# Side-chain replacements in a nanobody designed against a Spiroplasma IIA protein

The target is the cellobiose-specific IIA component of the Spiroplasma phosphotransferase system (PTS).

Target sequence: MNEKIINVSMELIATSGNAKSLGLSAINMAKEGDFEKSKETLKEAKLELNKVHKIHAELISDEAGGEKLDISLLFIHSQDHLTSAIIILDLAEHLINLYSLNN

Starting nanobody, numbered sequentially along the chain: QVQLQESGGGLVQAGGSLRLSCAASGNISANNNMGWYRQAPGKEREFVAAIVDEDITIYADSVKGRFTISRDNAKNTVYLQMNSLKPEDTAVYYCASQGGRYWGQGTQVTVSS

The two are predicted to dock like this:
């Protein structure tokens, strides 16, 4: 297995996991009434997810430049983690808004 | 930031076993994915094993069936059980987190014939 793809896949999984953890923490902060810290933590989560977009842009640029990517099941699995983080952050924003309205 | 500390390296005869440990410390707020890499003298560093999520393990073909990676989440520690060691397993073994964003200092494993 190509070491580059292993390393990229593990970075995508870790970065997506970090974003998800921050998003879940932001929800809990809003549940406890700390809306300012909740919004700041959600912003951190979105910045973490933005690192994934940079990784993807580099991979797309490399492929467009003629590099052949060795797609693996691990890389495909990393995309599942990314999708999960995106969904969780979208839901987190709505849940935080609901907590704010009920205050 | 994450700090990694390896232990368990040493000298062992071919056919023997060693268990490496990698303790993670610092700000470990997410489930970090952990892996082992090794570098023999004069060679490029190569992938050995990784554990992703809580229970998905990945091995290089050269170690499959002989090495087992495991994790103790309560201790933030990853282990590499190395059995049926061969002289070609001789290397400095490095623990890495988040796809190589964080590295340990390495532990020497020497397998004598």
């Amino acid at each position: 297995m190509n070491e580059k793809i292993i390393n990229v896949s593990m970075e995508l999984i870790a970065t997506s996991g970090n974003a998800k953890s921050l998003g879940l923490s932001a929800i809990n902060m809003a549940k406890e009434g700390d809306f300012e810290k909740s919004k700041e933590t959600l912003k951190e989560a979105k910045l973490e997810l933005n690192k994934v977009h940079k990784i993807h842009a580099e991979l797309i640029s490399d492929e467009a430049g003629g590099e052949k990517l060795d797609i693996s099941l691990l890389f495909i699995h990393s995309q599942d983690h990314l999708t999960s983080a995106i969904i969780i952050l979208d839901l987190a924003e709505h849940l935080i808004n609901l907590y704010s309205l009920n205050n | 930031q994450v700090q990694l500390q390896e232990s368990g390296g040493g000298l062992v005869q071919a056919g023997g076993s060693l268990r490496l440990s990698c303790a993670a410390s610092g700000n470990i707020s997410a489930n970090n994915n952990m892996g082992w890499y090794r570098q023999a003298p004069g060679k490029e560093r190569e992938f050995v094993a990784a554990i992703v999520d809580e229970d998905i393990t990945i091995y290089a073909d050269s170690v499959k069936g002989r090495f087992t990676i495991s994790r103790d989440n309560a201790k933030n520690t990853v282990y590499l059980q190395m059995n049926s060691l061969k002289p070609e397993d001789t290397a400095v073994y490095y623990c890495a987190s988040q796809g190589g964003r964080y590295w340990g200092q390495g532990t020497q494993v020497t397998v004598s014939s």

All structures and binding outcomes described here are computed predictions, not measurements.

(1) The first variant makes the replacement G99Q in the starting design, our initial reference. Gly99, in the binder's CDR3, grazes target Asn7, Met10 and Glu11. Relative to the reference, the predicted affinity is lowered. The variant cannot be placed reliably on the target, so its contacts are unknown. A glycine this near the target may leave little room for a side chain.

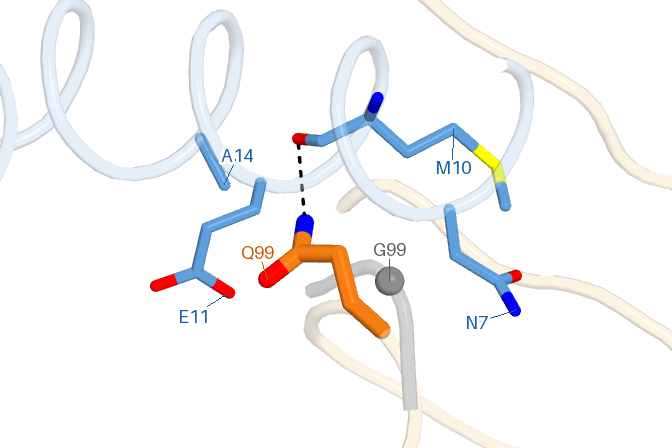
G99Q beside target Asn7, Met10, Glu11 and Ala14, with the old side chain gray, the new one orange and target residues blue. Here and below, any dashes link polar atoms that lie close in one sampled model; the description keeps to bonds found in a majority of the models.

(2) D53E and I58F are made together in CDR2. Binder Asp53 hydrogen-bonds to target His77 and His81, while binder Ile58 rests against target Leu74. Owing to this pair, the modelled complex weakens. No dependable binding geometry emerges, and this variant alone cannot show which replacement is responsible.

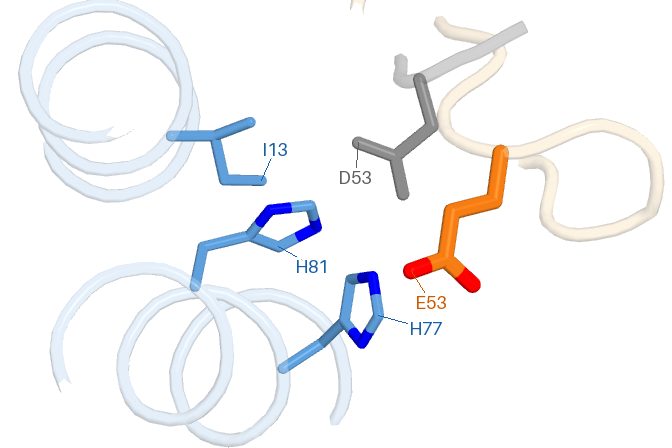
D53E with target Ile13, His77 and His81.

(3) N33Y replaces a CDR1 asparagine that lies against target Met10. According to the prediction, it makes the binder worse at holding the target. The variant's position on the target is uncertain, but a plausible explanation is that the aromatic ring is too large for the space asparagine fills.

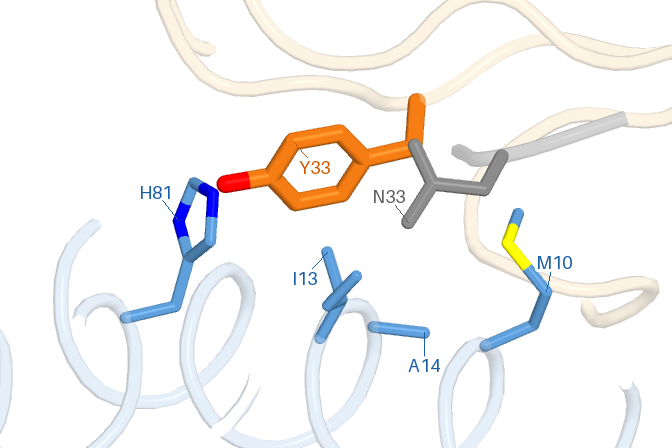
N33Y with target Met10, Ile13, Ala14 and His81.

(4) R101Y removes a CDR3 arginine whose positive charge sits near that of target Lys51. Swapping in tyrosine is expected to leave a weaker binder, and the variant finds no well-defined placement. Relieving charge repulsion would ordinarily help, so the original contact does not explain the result.

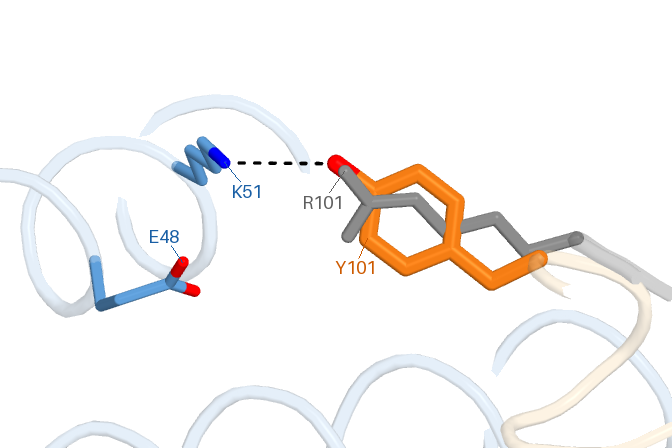
R101Y with target Glu48 and Lys51.

(5) A30S alters a CDR1 residue that has no consistent contact with the target. In the prediction, it makes for an essentially unchanged binder. Ser30 also stays clear of the target, which probably explains the tolerance, although binder Ile58 gains a contact with target Ile6. The starting design remains the reference.

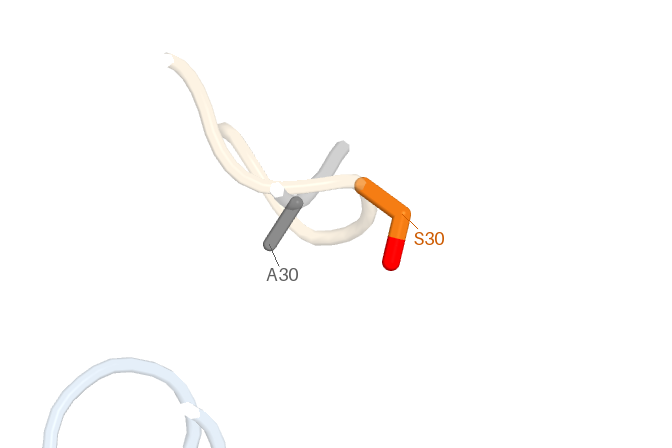
A30S, with the old binder laid onto the new pose and no target residue close enough to draw.

(6) T57R in CDR2 is combined with Q98N in CDR3. Binder Thr57 makes no lasting target contact, and binder Gln98 sits against target Ala14. The predicted effect on binding is an improvement, and this variant becomes the reference. Arg57 remains out of contact and Asn98 still meets Ala14, but binder Asn31 now lies against target Gly17 and hydrogen-bonds to its backbone. The pair may help CDR1 settle onto the target, though neither replacement can be credited separately.

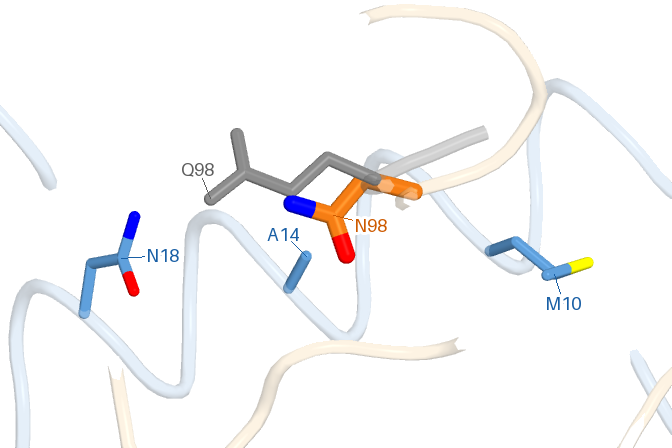
Q98N with target Met10, Ala14 and Asn18.

(7) Consider D53E on its own, lengthening the binder side chain that hydrogen-bonds to target His77 and His81. The computed affinity is raised, and Glu53 is carried forward. It keeps both hydrogen bonds and adds close contact with target Ile13 and His77. The extra methylene probably supplies nonpolar surface while the carboxylate still reaches the histidines. Elsewhere, binder Asn31 and Arg101 gain hydrogen bonds to target Asn18 and Thr15, respectively, and binder Ile58 meets target Ile6. This casts suspicion on I58F in variant 2, although the reference has since changed.

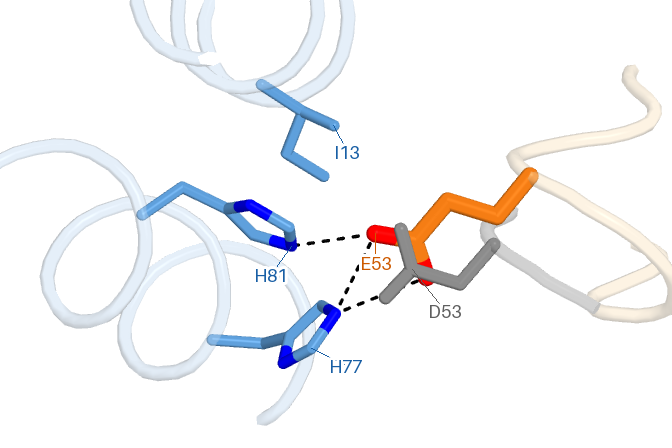
D53E as a single replacement, with target Ile13, His77 and His81.

(8) M34Y replaces a CDR1 methionine that has no regular contact with the target. Owing to this replacement, the modelled complex strengthens, and the variant becomes the reference. Tyr34 only brushes target Met10, and binder Arg101 loses its hydrogen bond to target Thr15, so the contacts offer little explanation. An indirect effect on the shape of the loop is possible.

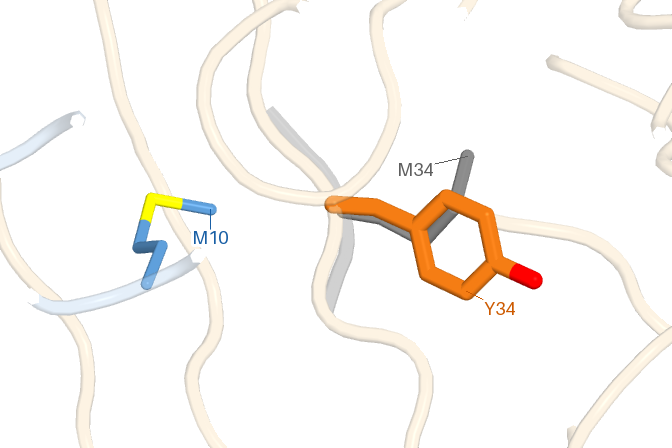
M34Y with target Met10.

(9) I58K introduces a charge into CDR2, where isoleucine touches both Ile6 and Leu74 of the target. According to the prediction, the binder becomes worse at holding the target. Lys58 keeps the contact with Leu74 but loses Ile6. A flexible, charged side chain is probably a poor substitute for a branched hydrocarbon on this nonpolar patch.

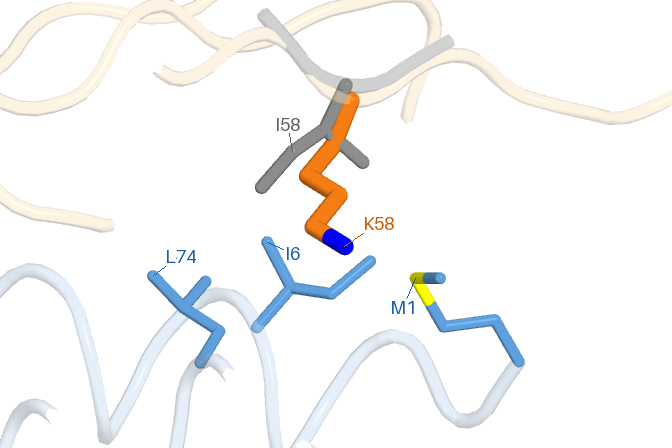
I58K with target Met1, Ile6 and Leu74.

(10) N32Y enlarges a CDR1 residue that only skims target Ala14. Swapping in tyrosine is predicted to leave about an equally good binder, and the reference is retained. Tyr32 touches Ala14 just as lightly, suggesting that the ring adds little to the interface. Binder Glu53 loses its contact with target Ile13, at no evident net cost.

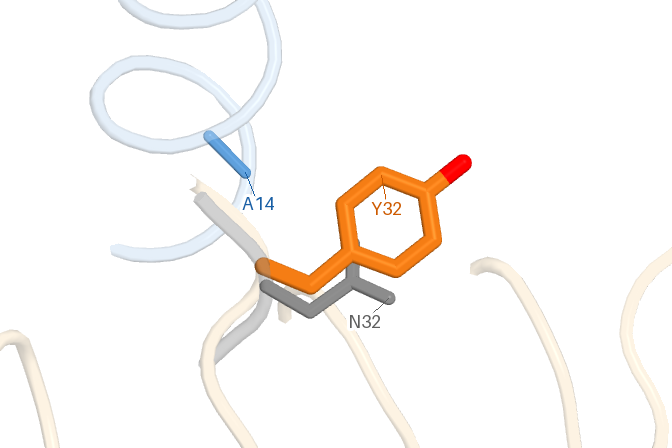
N32Y with target Ala14.

(11) I58F is now made alone, again replacing the binder isoleucine that spans target Ile6 and Leu74. Against the target, it makes for a worse binder in the prediction. Like lysine, phenylalanine keeps Leu74 and loses Ile6. Hydrophobicity is therefore unlikely to be enough here, and the compact, branched shape of isoleucine seems to matter. The result also supports the suspicion about variant 2.

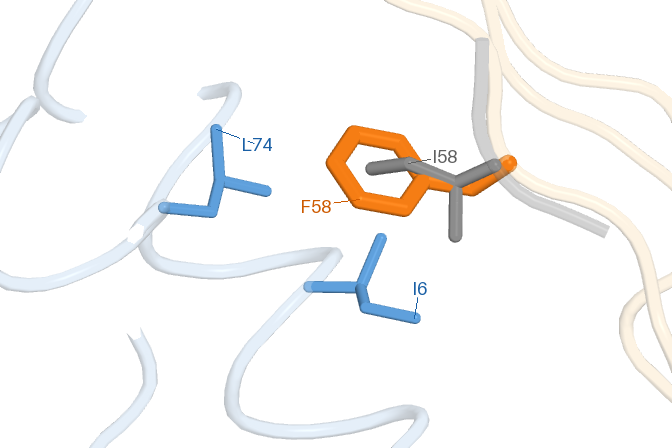
I58F with target Ile6 and Leu74.

(12) S29D and N98E add acidic residues to CDR1 and CDR3. Binder Ser29 hydrogen-bonds to target Asn18, and binder Asn98 adjoins target Ala14. The predicted effect on binding, judged against the reference, is a large reduction. Asp29 loses steady contact with the target, while Glu98 keeps Ala14 and forms its own hydrogen bond to Asn18. Binder Arg101 gains a salt bridge to target Glu48, but binder Asn31 loses a hydrogen bond to target Ser21, and binder Glu53 separates from target Ile13. Disturbance of the CDR1 hydrogen bonds may outweigh the gains, though the two replacements cannot be judged separately.

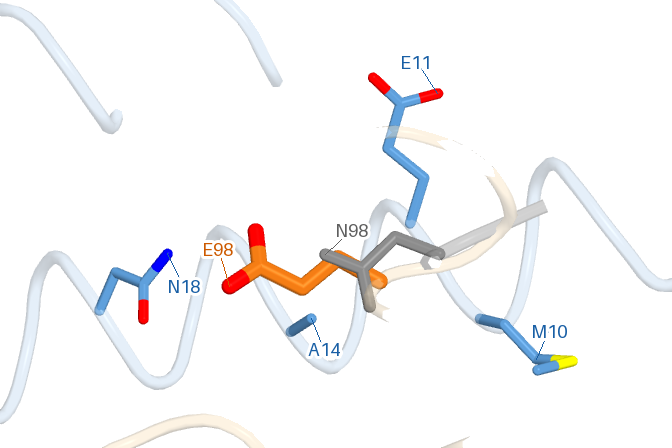
N98E with target Met10, Glu11, Ala14 and Asn18.

(13) Consider E53Q together with G99L. Binder Glu53 touches target Ile13 and hydrogen-bonds to His77 and His81, while binder Gly99 lies just within reach of target Asn7 and Met10. The predicted affinity is lowered sharply, and the variant has no reliable placement. Loss of the charge beside the histidines, crowding at position 99, or both could be responsible.

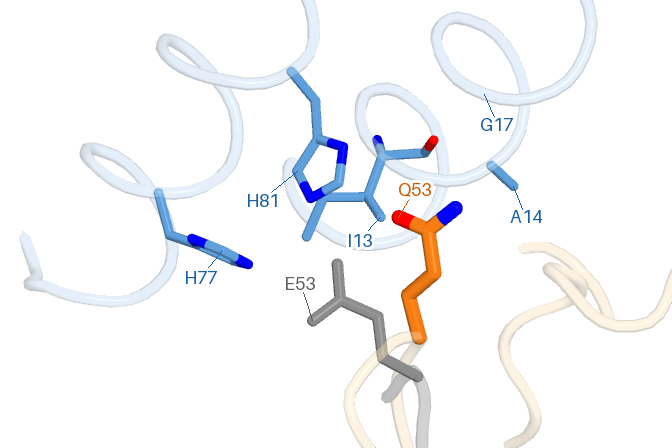
E53Q, with the variant laid onto the earlier design's pose, beside target Ile13, Ala14, Gly17, His77 and His81.

(14) G99F changes only the CDR3 glycine that grazes target Asn7 and Met10. Owing to this replacement, the modelled complex weakens greatly, again without a trustworthy geometry. Glutamine, leucine and phenylalanine at this position have all appeared in poorer variants. The simplest inference is that bulk does not fit against the target helix, although the loop may also need the backbone freedom of glycine.

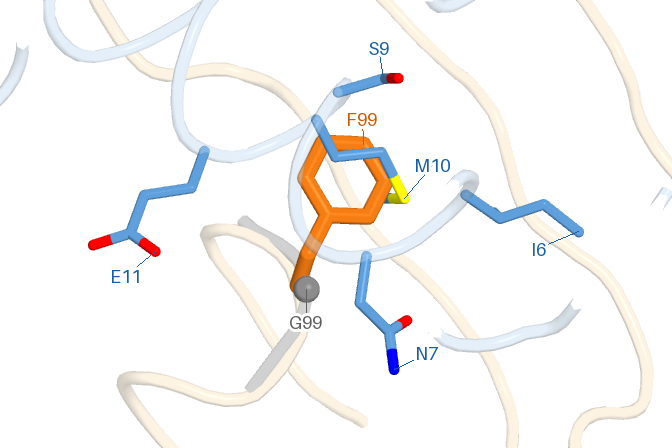
G99F, with the variant laid onto the earlier design's pose, beside target Ile6, Asn7, Ser9, Met10 and Glu11.

(15) S29G and N98R replace the binder serine bonded to target Asn18 and the binder asparagine beside target Ala14. According to the prediction, the pair makes the binder worse at holding the target. Gly29, lacking a hydroxyl, retains only a faint contact with Asn18. Arg98 keeps Ala14 and hydrogen-bonds to target Thr15. However, binder Asn31 loses its bond to Asn18, and binder Glu53 and Ile58 lose target Ile13 and Ile6, respectively. As in variant 12, the cause could be the loss of Ser29, the longer side chain at 98, or both.

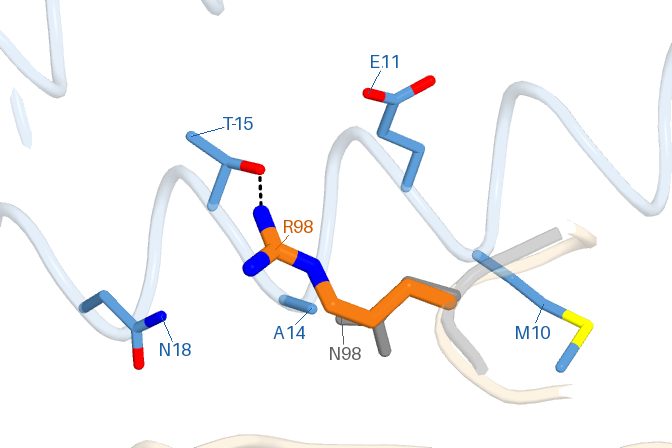
N98R with target Met10, Glu11, Ala14, Thr15 and Asn18.

(16) N33M replaces the CDR1 asparagine that, in the current reference, both touches target Met10 and hydrogen-bonds to its backbone. Swapping in methionine is expected to leave a weaker binder. Met33 gives up both interactions and lies against target Ile13 and Ala14, while binder Glu53 loses contact with Ile13. Taken with N33Y, this suggests that the site suits a small polar amide better than a larger side chain.

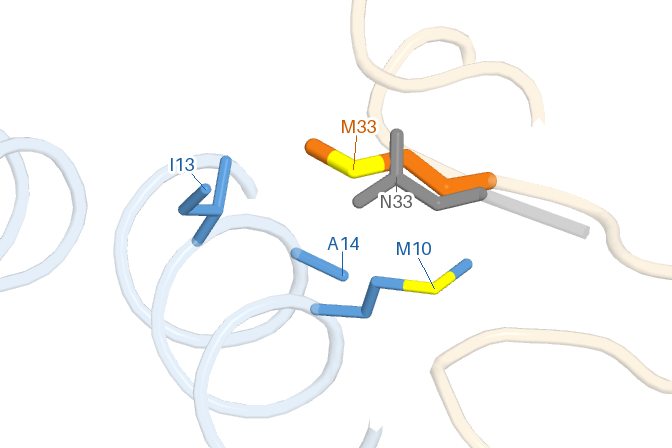
N33M with target Met10, Ile13 and Ala14.

The best design overall is variant 8, which carries M34Y, D53E, T57R and Q98N. It is predicted to bind far better than the starting design, with moderate confidence in the modelled interface.

Final sequence: QVQLQESGGGLVQAGGSLRLSCAASGNISANNNYGWYRQAPGKEREFVAAIVEEDIRIYADSVKGRFTISRDNAKNTVYLQMNSLKPEDTAVYYCASNGGRYWGQGTQVTVSS

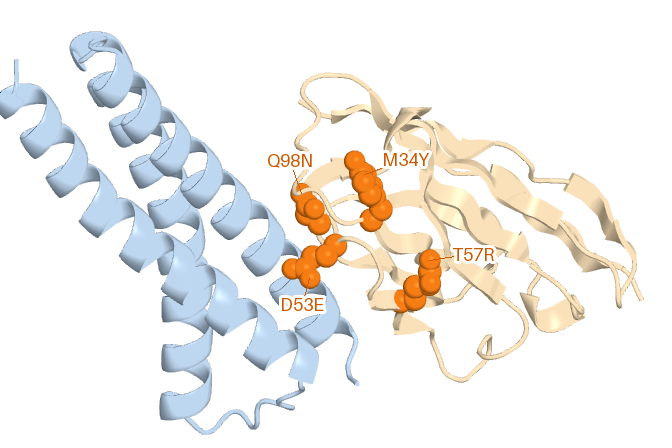
The whole final complex, with the target pale blue, the binder pale orange and side chains that differ from the start as orange spheres.

Against this helical surface, the predictions favor closely fitted nonpolar contacts bordered by hydrogen bonds. Binder Ala50 and Val52 cover target Met10, with Val52 also reaching Ile13 and Leu74, and a branched aliphatic residue, binder Ile58, spans target Ile6 and Leu74. In the framework, Phe47 meets target Glu3 and Ile6, and Tyr37 hydrogen-bonds to target Asn7. The contributions of Tyr37, Phe47, Ala50 and Val52 are untested by replacement.

For target His77 and His81, the predictions favor glutamate over aspartate at binder position 53. In CDR1 they favor small polar side chains: Asn33 for the backbone of target Met10, Asn31 for target Gly17, Asn18 and Ser21, and probably Ser29 for Asn18. Tyr34 is worth keeping, as are Arg57 and Asn98 as a pair, although their predicted benefits may be indirect. Binder positions 30 and 32 tolerate the replacements tried.

The predictions disfavor bulk in place of binder Gly99 or Asn33, lysine or phenylalanine at 58, and tyrosine in place of Arg101, despite that arginine's proximity to target Lys51. They also disfavor changing Ser29 while placing a long, charged residue at 98, where a new hydrogen bond comes with the loss of established contacts.